The binder covered a largely helical surface of a bacterial ACB domain-containing protein, where nonpolar and aromatic side chains lay beside a few charged ones and a loop.

Target: MSDLQARFDQAQIDVKGLSERPANMTLLRLYALYKQGAEGDAHGDKPGFTDIVGRYKFEAWEGLKGTLQDEAKQKYIDLVEELKSGATT

Starting design, a 94-residue minibinder: SIKKIIKKIIKKLIKIFKKIIKKVIDKIEKNKPEPHAEAARMLYKIFQEFIEEVKKRLDKAEKTGGSIEKYLELLKMFVKVFLQLLKYFLELLQ

Computed backbone of the complex, before any changes:
């Protein structure tokens, strides 16, 4: 397992242990970076038209199209570290 | 007919909802930094796709002789989903 992958996996655990719930926009960005890092560019069927949360998540992931998986993993790690330190919400 | 009345209400709500969303987006873009404006553009795309789906279902109901209950169901779904979308737009203004 690469050092980057190990740090990405650890960040996923760390985010669940945050003392305060991140802001909704931050949660959306975390989701998008996770998906881009784990799965690359957005693919698959969009959620149903009445599933607004699912559609919002899909749009956020789609917005990262072209971001390399390793770049997305690094950005995810960075965002989680900012949340842990209180540098962002 | 009742079907024609419901159809006219849906079409009028499309116009009203578009105006509301445009006003809210304008406020977000004027008063909030770029990440909020970007999020508003994502929500706007979702809104436009949803409007096109409503129009598609309305047209299908008309072409297939849909019941009054189908028109009412579409109207209720349209209002419910719009209110959910509006909530997300308004959260960007906070």
């Amino acid at each position: 397992m690469s050092d980057l992958q190990a740090r990405f996996d650890q960040a996923q655990i760390d985010v669940k242990g945050l003392s305060e719930r991140p802001a909704n926009m931050t949660l959306l960005r975390l989701y998008a970076l996770y998906k881009q890092g784990a799965e690359g560019d957005a693919h698959g069927d969009k959620p149903g038209f009445t599933d607004i949360v699912g559609r919002y998540k899909f749009e956020a992931w789609e917005g990262l199209k072209g971001t390399l998986q390793d770049e997305a993993k690094q950005k995810y790690i960075d965002l989680v570290e900012e949340l842990k330190s209180g540098a962002t919400t | 007919s009742i079907k024609k009345i419901i159809k006219k209400i849906i079409k009028k709500l499309i116009k009203i909802f578009k105006k509301i969303i445009k006003k809210v987006i304008d406020k977000i873009e004027k008063n909030k930094p770029e990440p909020h404006a970007e999020a508003a553009r994502m929500l706007y795309k979702i809104f436009q796709e949803f409007i096109e789906e409503v129009k598609k279902r309305l047209d299908k109901a008309e072409k297939t002789g849909g019941s009054i209950e189908k028109y009412l169901e579409l109207l209720k779904m349209f209002v419910k989903v719009f209110l959910q979308l509006l909530k997300y737009f308004l959260e960007l203004l906070q």

All structures and outcomes here were computed, and none was tested experimentally.

The first mutant combined A39E and Y88F. Binder Ala39 had grazed target Tyr56, while binder Tyr88 lay against target Ile52, Val53 and Tyr56. The model suggested that the pair left affinity far lower. Glu39 reached target Met25 and hydrogen-bonded to Tyr56, but Phe88 kept only Ile52, and binder His36 lost Met25. The new bond may not have repaid the lost packing, and the starting sequence remained the working design.

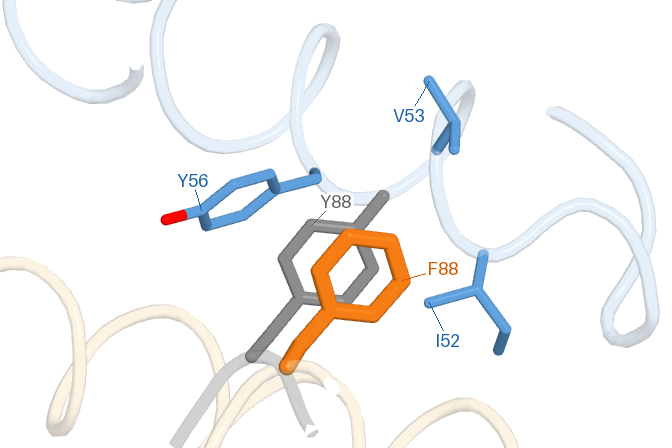
Y88F beside target Ile52, Val53 and Tyr56, with the old side chain gray, the new one orange and target residues blue. Throughout, dashed lines are the polar contacts of just the one model drawn; only those that persist from model to model count as bonds in the text.

Next came H36Q, M42L, L43R and E49D. On the target, the histidine had touched Met25, the methionine Glu59 and Ala60, and the leucine Tyr56, while the glutamate formed salt bridges with Lys46 and Arg55. The predicted interface was much less stable. No reliable placement emerged, though an arginine in nonpolar packing or a shortened acid could have been responsible.

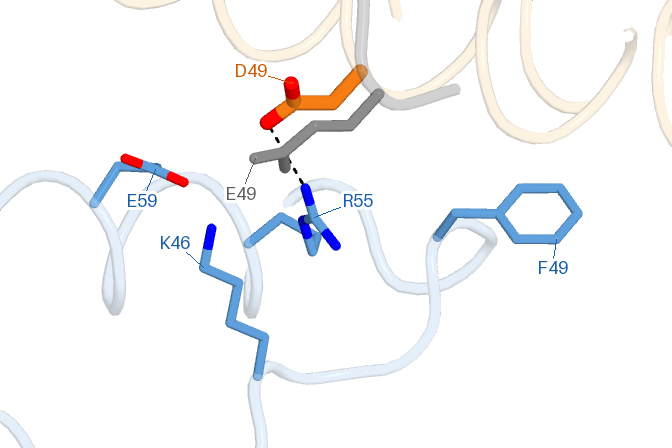
E49D near target Lys46, Phe49, Arg55 and Glu59.

V81T and L85H altered the binder's third helix, where both old residues touched target Ile52 and the valine also met Thr50. For predicted binding, the pair was beneficial, and it was carried forward. Thr81 now met target Phe49, and His85 hydrogen-bonded to that residue's backbone while resting against Ile52 and Arg55. Binder Glu38, Ala39 and Met42 gained contact with target Met25, although other contacts were lost. Polar side chains may have suited the loop's edge, where backbone groups offered partners.

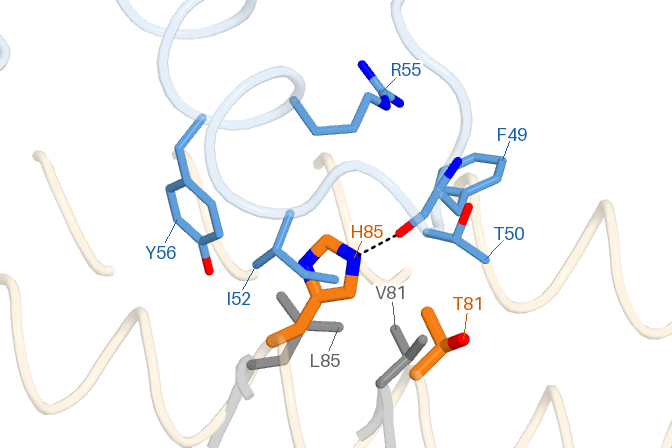
V81T and L85H among target Phe49, Thr50, Ile52, Arg55 and Tyr56.

Of I25V, M42L and G66A, only the middle replacement lay at the interface, where binder Met42 spanned target Met25, Leu28, Tyr56, Glu59 and Ala60. When they entered the working design, modelled binding improved, so all three stayed. Leu42 kept just Tyr56 and Glu59, and the contacts did not explain the gain. A less flexible side chain or a stiffer binder loop might have helped.

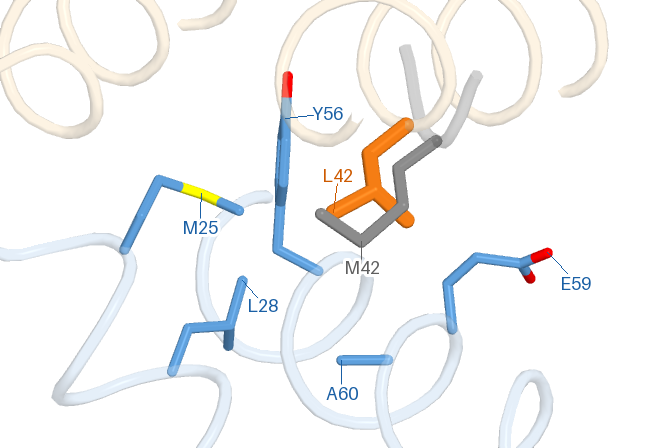
M42L facing target Met25, Leu28, Tyr56, Glu59 and Ala60.

Another mutant carried F50W, H85V, Y88W and Q94S. Binder Phe50 had brushed target Phe49, and binder Gln94 target Ala23 and Asn24; the histidine rested on target Ile52, and the tyrosine on Ile52, Val53 and Tyr56. Should these be made, the prediction ran, recognition would deteriorate sharply. Trp50 met target Phe49 and Ile52, Val85 kept Ile52, and Trp88 traded Ile52 for Asn24. Binder Glu49 lost its bridge to target Lys46, perhaps because the bulky rings shifted the fit.

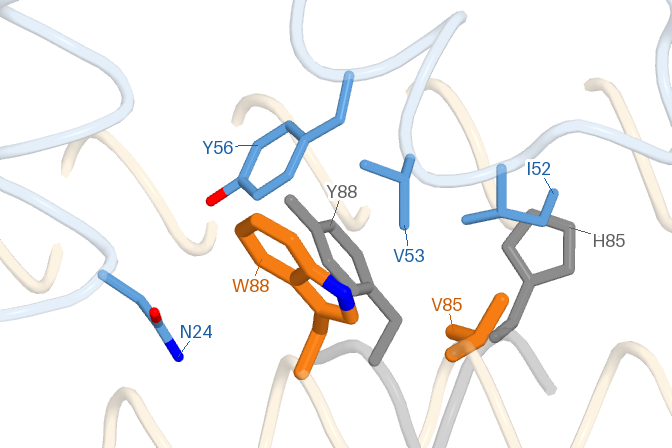
Y88W and H85V beside target Asn24, Ile52, Val53 and Tyr56.

K11E, R57K and A61L replaced binder residues with no lasting hold on the target. The model put affinity far below that of the working design and could not settle on a complex. Direct contacts offered no explanation; an effect on the binder's own fold was possible.

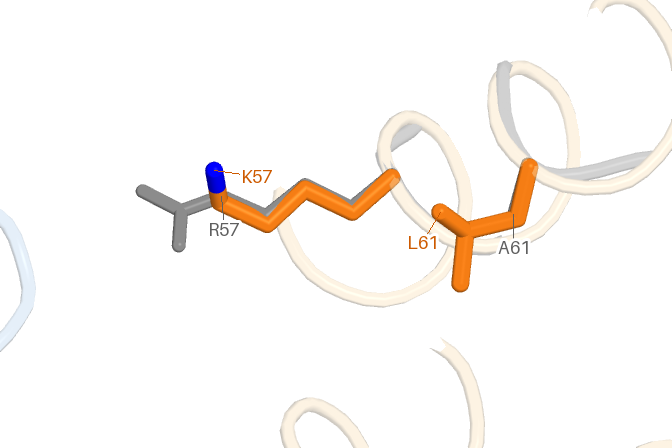
R57K and A61L laid onto the earlier design's pose, with no target residue close enough to draw.

R57K was then paired with L86K, also at a position without stable target contact. The computed interface was again much less stable, and its geometry uncertain. Lysine might have disturbed packing between the binder's helices, but R57K, shared with the previous mutant, could not be excluded.

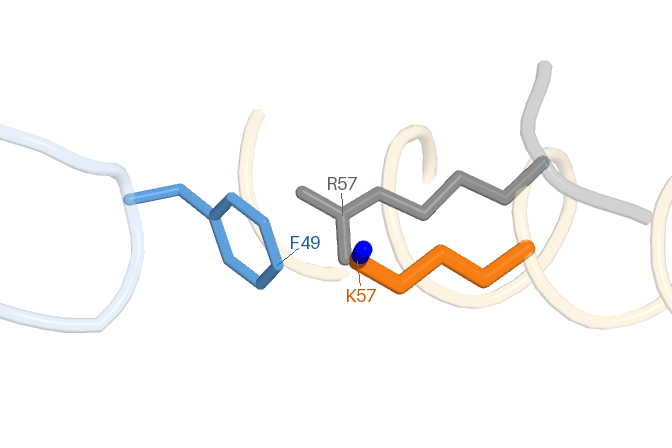
R57K with target Phe49.

A39V, L42S, E49N and L92E came together. On the target, the alanine had touched Met25, the first leucine Tyr56 and Glu59, and the second Asn24, Met25 and Tyr56, while the glutamate paired with Lys46 and Arg55. As far as predicted binding went, the set was strongly detrimental. No convincing arrangement was found, plausibly because nonpolar packing and a useful charge were removed at once.

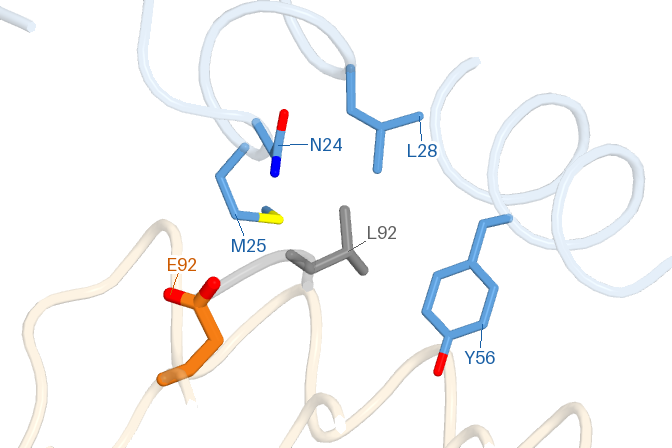
L92E laid onto the earlier design's pose, near target Asn24, Met25, Leu28 and Tyr56.

The next mutant held L42K, I46L, A66G and T81I. Binder Leu42 and Ile46 had shared target Tyr56 and Glu59, the isoleucine also reaching Arg55; binder Thr81 touched target Thr50, and the alanine had no regular partner. With these introduced, modelled binding declined steeply. The binder could not be placed reliably, and I suspected the lysine, which put a charge where leucine had packed.

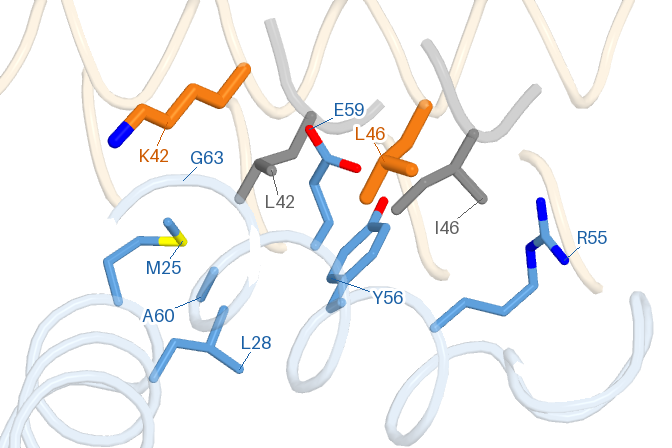
I46L and L42K with target residues including Met25, Arg55, Tyr56 and Glu59.

I46Y, E49W and H85L replaced the isoleucine lying on target Arg55, Tyr56 and Glu59, the glutamate bridging to Lys46 and Arg55, and the histidine on Ile52. Were they made, recognition was expected to deteriorate greatly. No trustworthy contacts could be read, but two large rings probably crowded the site while removing the salt bridges.

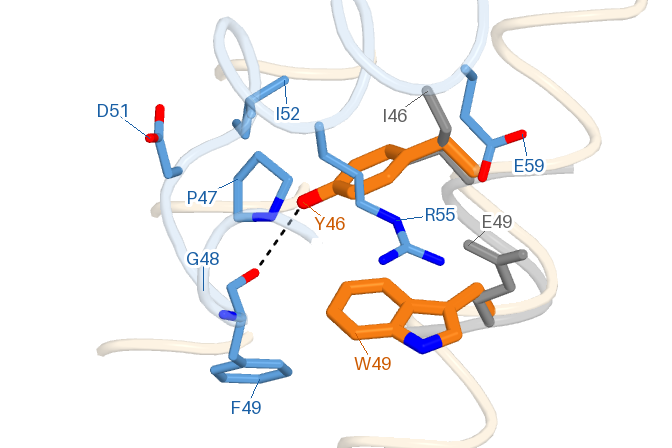
I46Y and E49W with target residues including Phe49, Ile52, Arg55 and Glu59.

I46P and E91Q changed that same isoleucine and a binder glutamate joined to target Asn24 by a backbone hydrogen bond. The model suggested much lower affinity. Pro46 kept the isoleucine's partners and Gln91 hydrogen-bonded to Asn24, but among shifts elsewhere, binder Lys45 lost its salt bridge to target Glu59. Proline lacks the amide hydrogen a helix needs, so strain in the binder's second helix seemed likely.

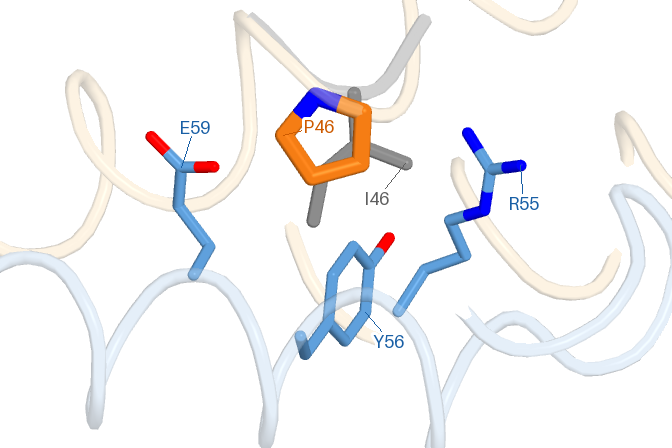
I46P against target Arg55, Tyr56 and Glu59.

V24I, E34K, L43Y and I46V followed. The first two positions made no consistent target contact; binder Leu43 only grazed target Tyr56, and binder Ile46 lay on target Arg55, Tyr56 and Glu59. The modelled interface was more stable, and this mutant became the working design. Tyr43 packed against target Leu28 and Tyr56, Val46 retained the isoleucine's partners, and binder His36 and Gln84 picked up target Met25 and Ile52, respectively. The ring may have filled space that leucine left empty, although no mutant isolated its contribution.

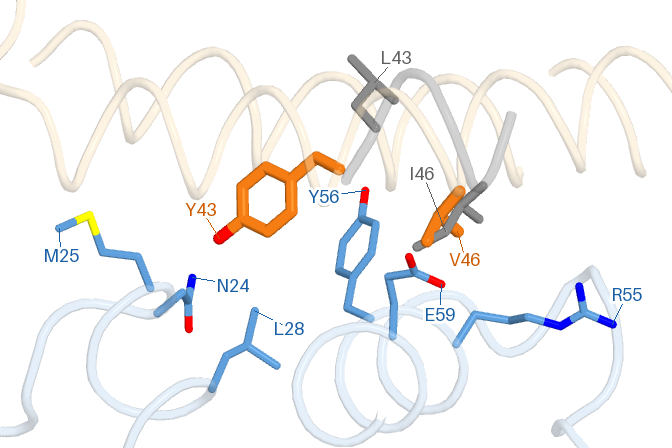
I46V and L43Y with target residues including Leu28, Arg55, Tyr56 and Glu59.

Then came Y43Q, V46E, E53K and F89P. The tyrosine and valine had the partners just described, binder Glu53 leaned on target Phe49, and binder Phe89 skimmed target Tyr56. For binding, the combination was predicted to be severely detrimental. It gave no dependable complex; a lost ring, an acid beside target Glu59 and a proline within a helix were all credible causes.

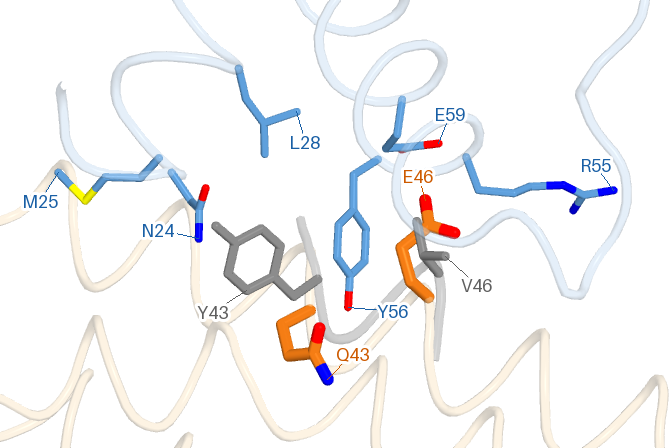
V46E and Y43Q laid onto the earlier design's pose, near target Leu28, Arg55, Tyr56 and Glu59.

A39G, Y43L and E49D shortened the side chains that met, in turn, target Met25, Leu28 with Tyr56, and Lys46 with Arg55. When they were introduced, computed binding fell a long way. Gly39 hardly reached Met25, Leu43 exchanged Leu28 for Met25, and Asp49 made neither salt bridge, merely brushing target Phe49. Aspartate apparently had the charge without the reach.

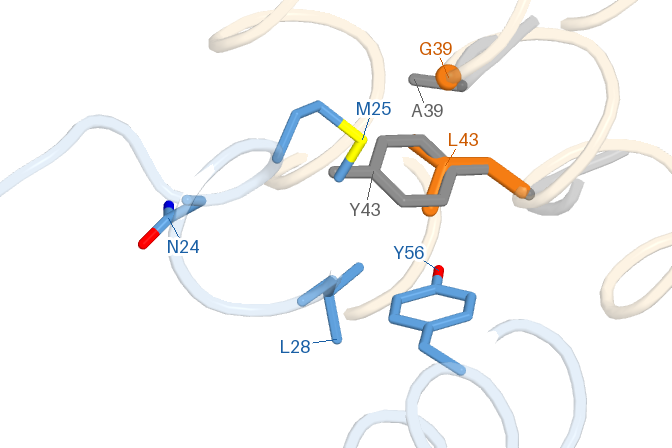
Y43L and A39G beside target Asn24, Met25, Leu28 and Tyr56.

H36N and Y88F replaced a histidine on target Met25 and a tyrosine on target Asn24, Ile52, Val53 and Tyr56. Should both be made, recognition was predicted to deteriorate markedly. Asn36 lost steady contact, Phe88 gave up Asn24, and binder Tyr43 left target Leu28. Both mutants containing Y88F fared badly, hinting that the hydroxyl mattered, though it was never removed alone.

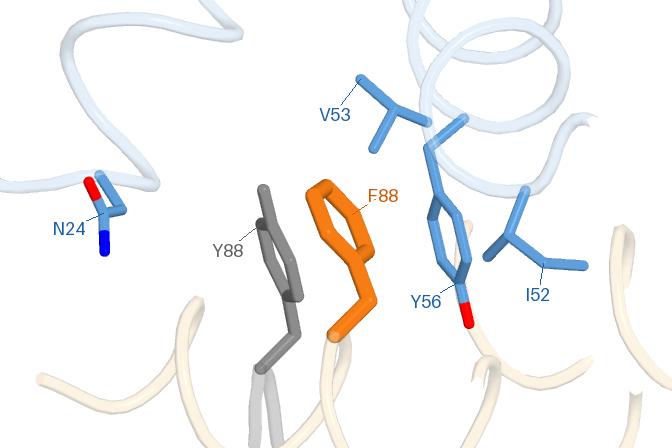
Y88F beside target Asn24, Ile52, Val53 and Tyr56.

H36F and E49K changed the same histidine and the glutamate paired with target Lys46 and Arg55. The model suggested lower affinity than before. Phe36 still touched target Met25, whereas Lys49 lost both bridges and sat near target Lys46, making charge reversal the likelier cause.

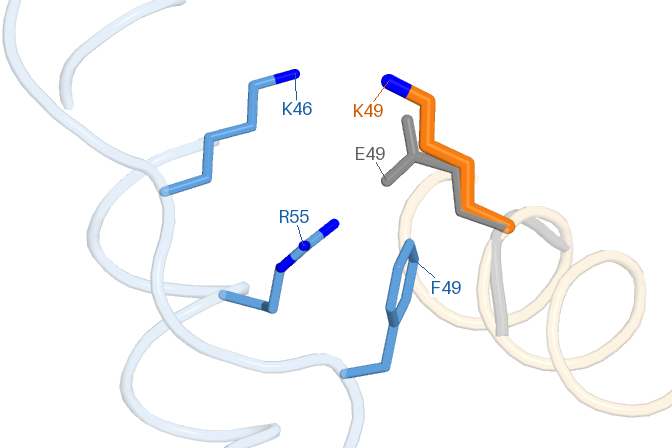
E49K near target Lys46, Phe49 and Arg55.

The best design therefore carried V24I, I25V, E34K, M42L, L43Y, I46V, G66A, V81T and L85H. It was predicted to bind far better than the start, with a confidently modelled interface.

Final design: SIKKIIKKIIKKLIKIFKKIIKKIVDKIEKNKPKPHAEAARLYYKVFQEFIEEVKKRLDKAEKTGASIEKYLELLKMFVKTFLQHLKYFLELLQ

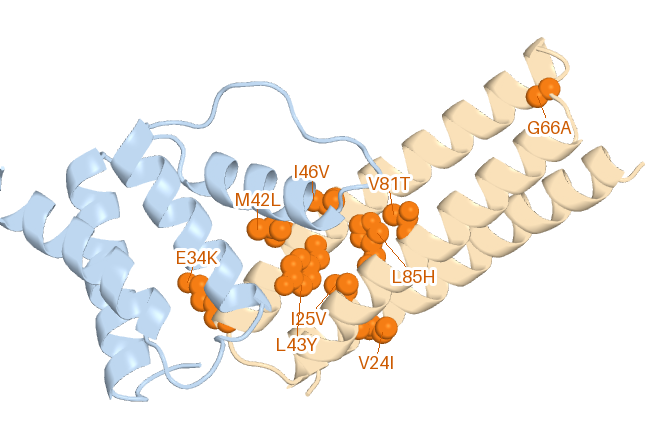
The whole final complex, with the target pale blue, the binder pale orange and side chains that differ from the start as orange spheres.

Overall, the predictions favored a binder that surrounded target Tyr56 with aliphatic side chains at binder positions 42 and 46, tyrosines at 43 and 88, and a histidine at 85, which in the final complex hydrogen-bonded to it. Binder Gln84, His85 and Tyr88 covered target Ile52, while binder His36, Ala39 and Leu92 covered target Met25. Among the charges, they favored a glutamate at binder position 49, long enough to reach target Lys46 and Arg55, with binder Lys45 opposite target Glu59. Since replacements always came in groups, the cautions were inferences: avoid shortening, neutralizing or reversing that glutamate, putting charges at binder positions 42, 43, 46 or 92, swapping Tyr88 for another aromatic, and placing proline in the contacting helices.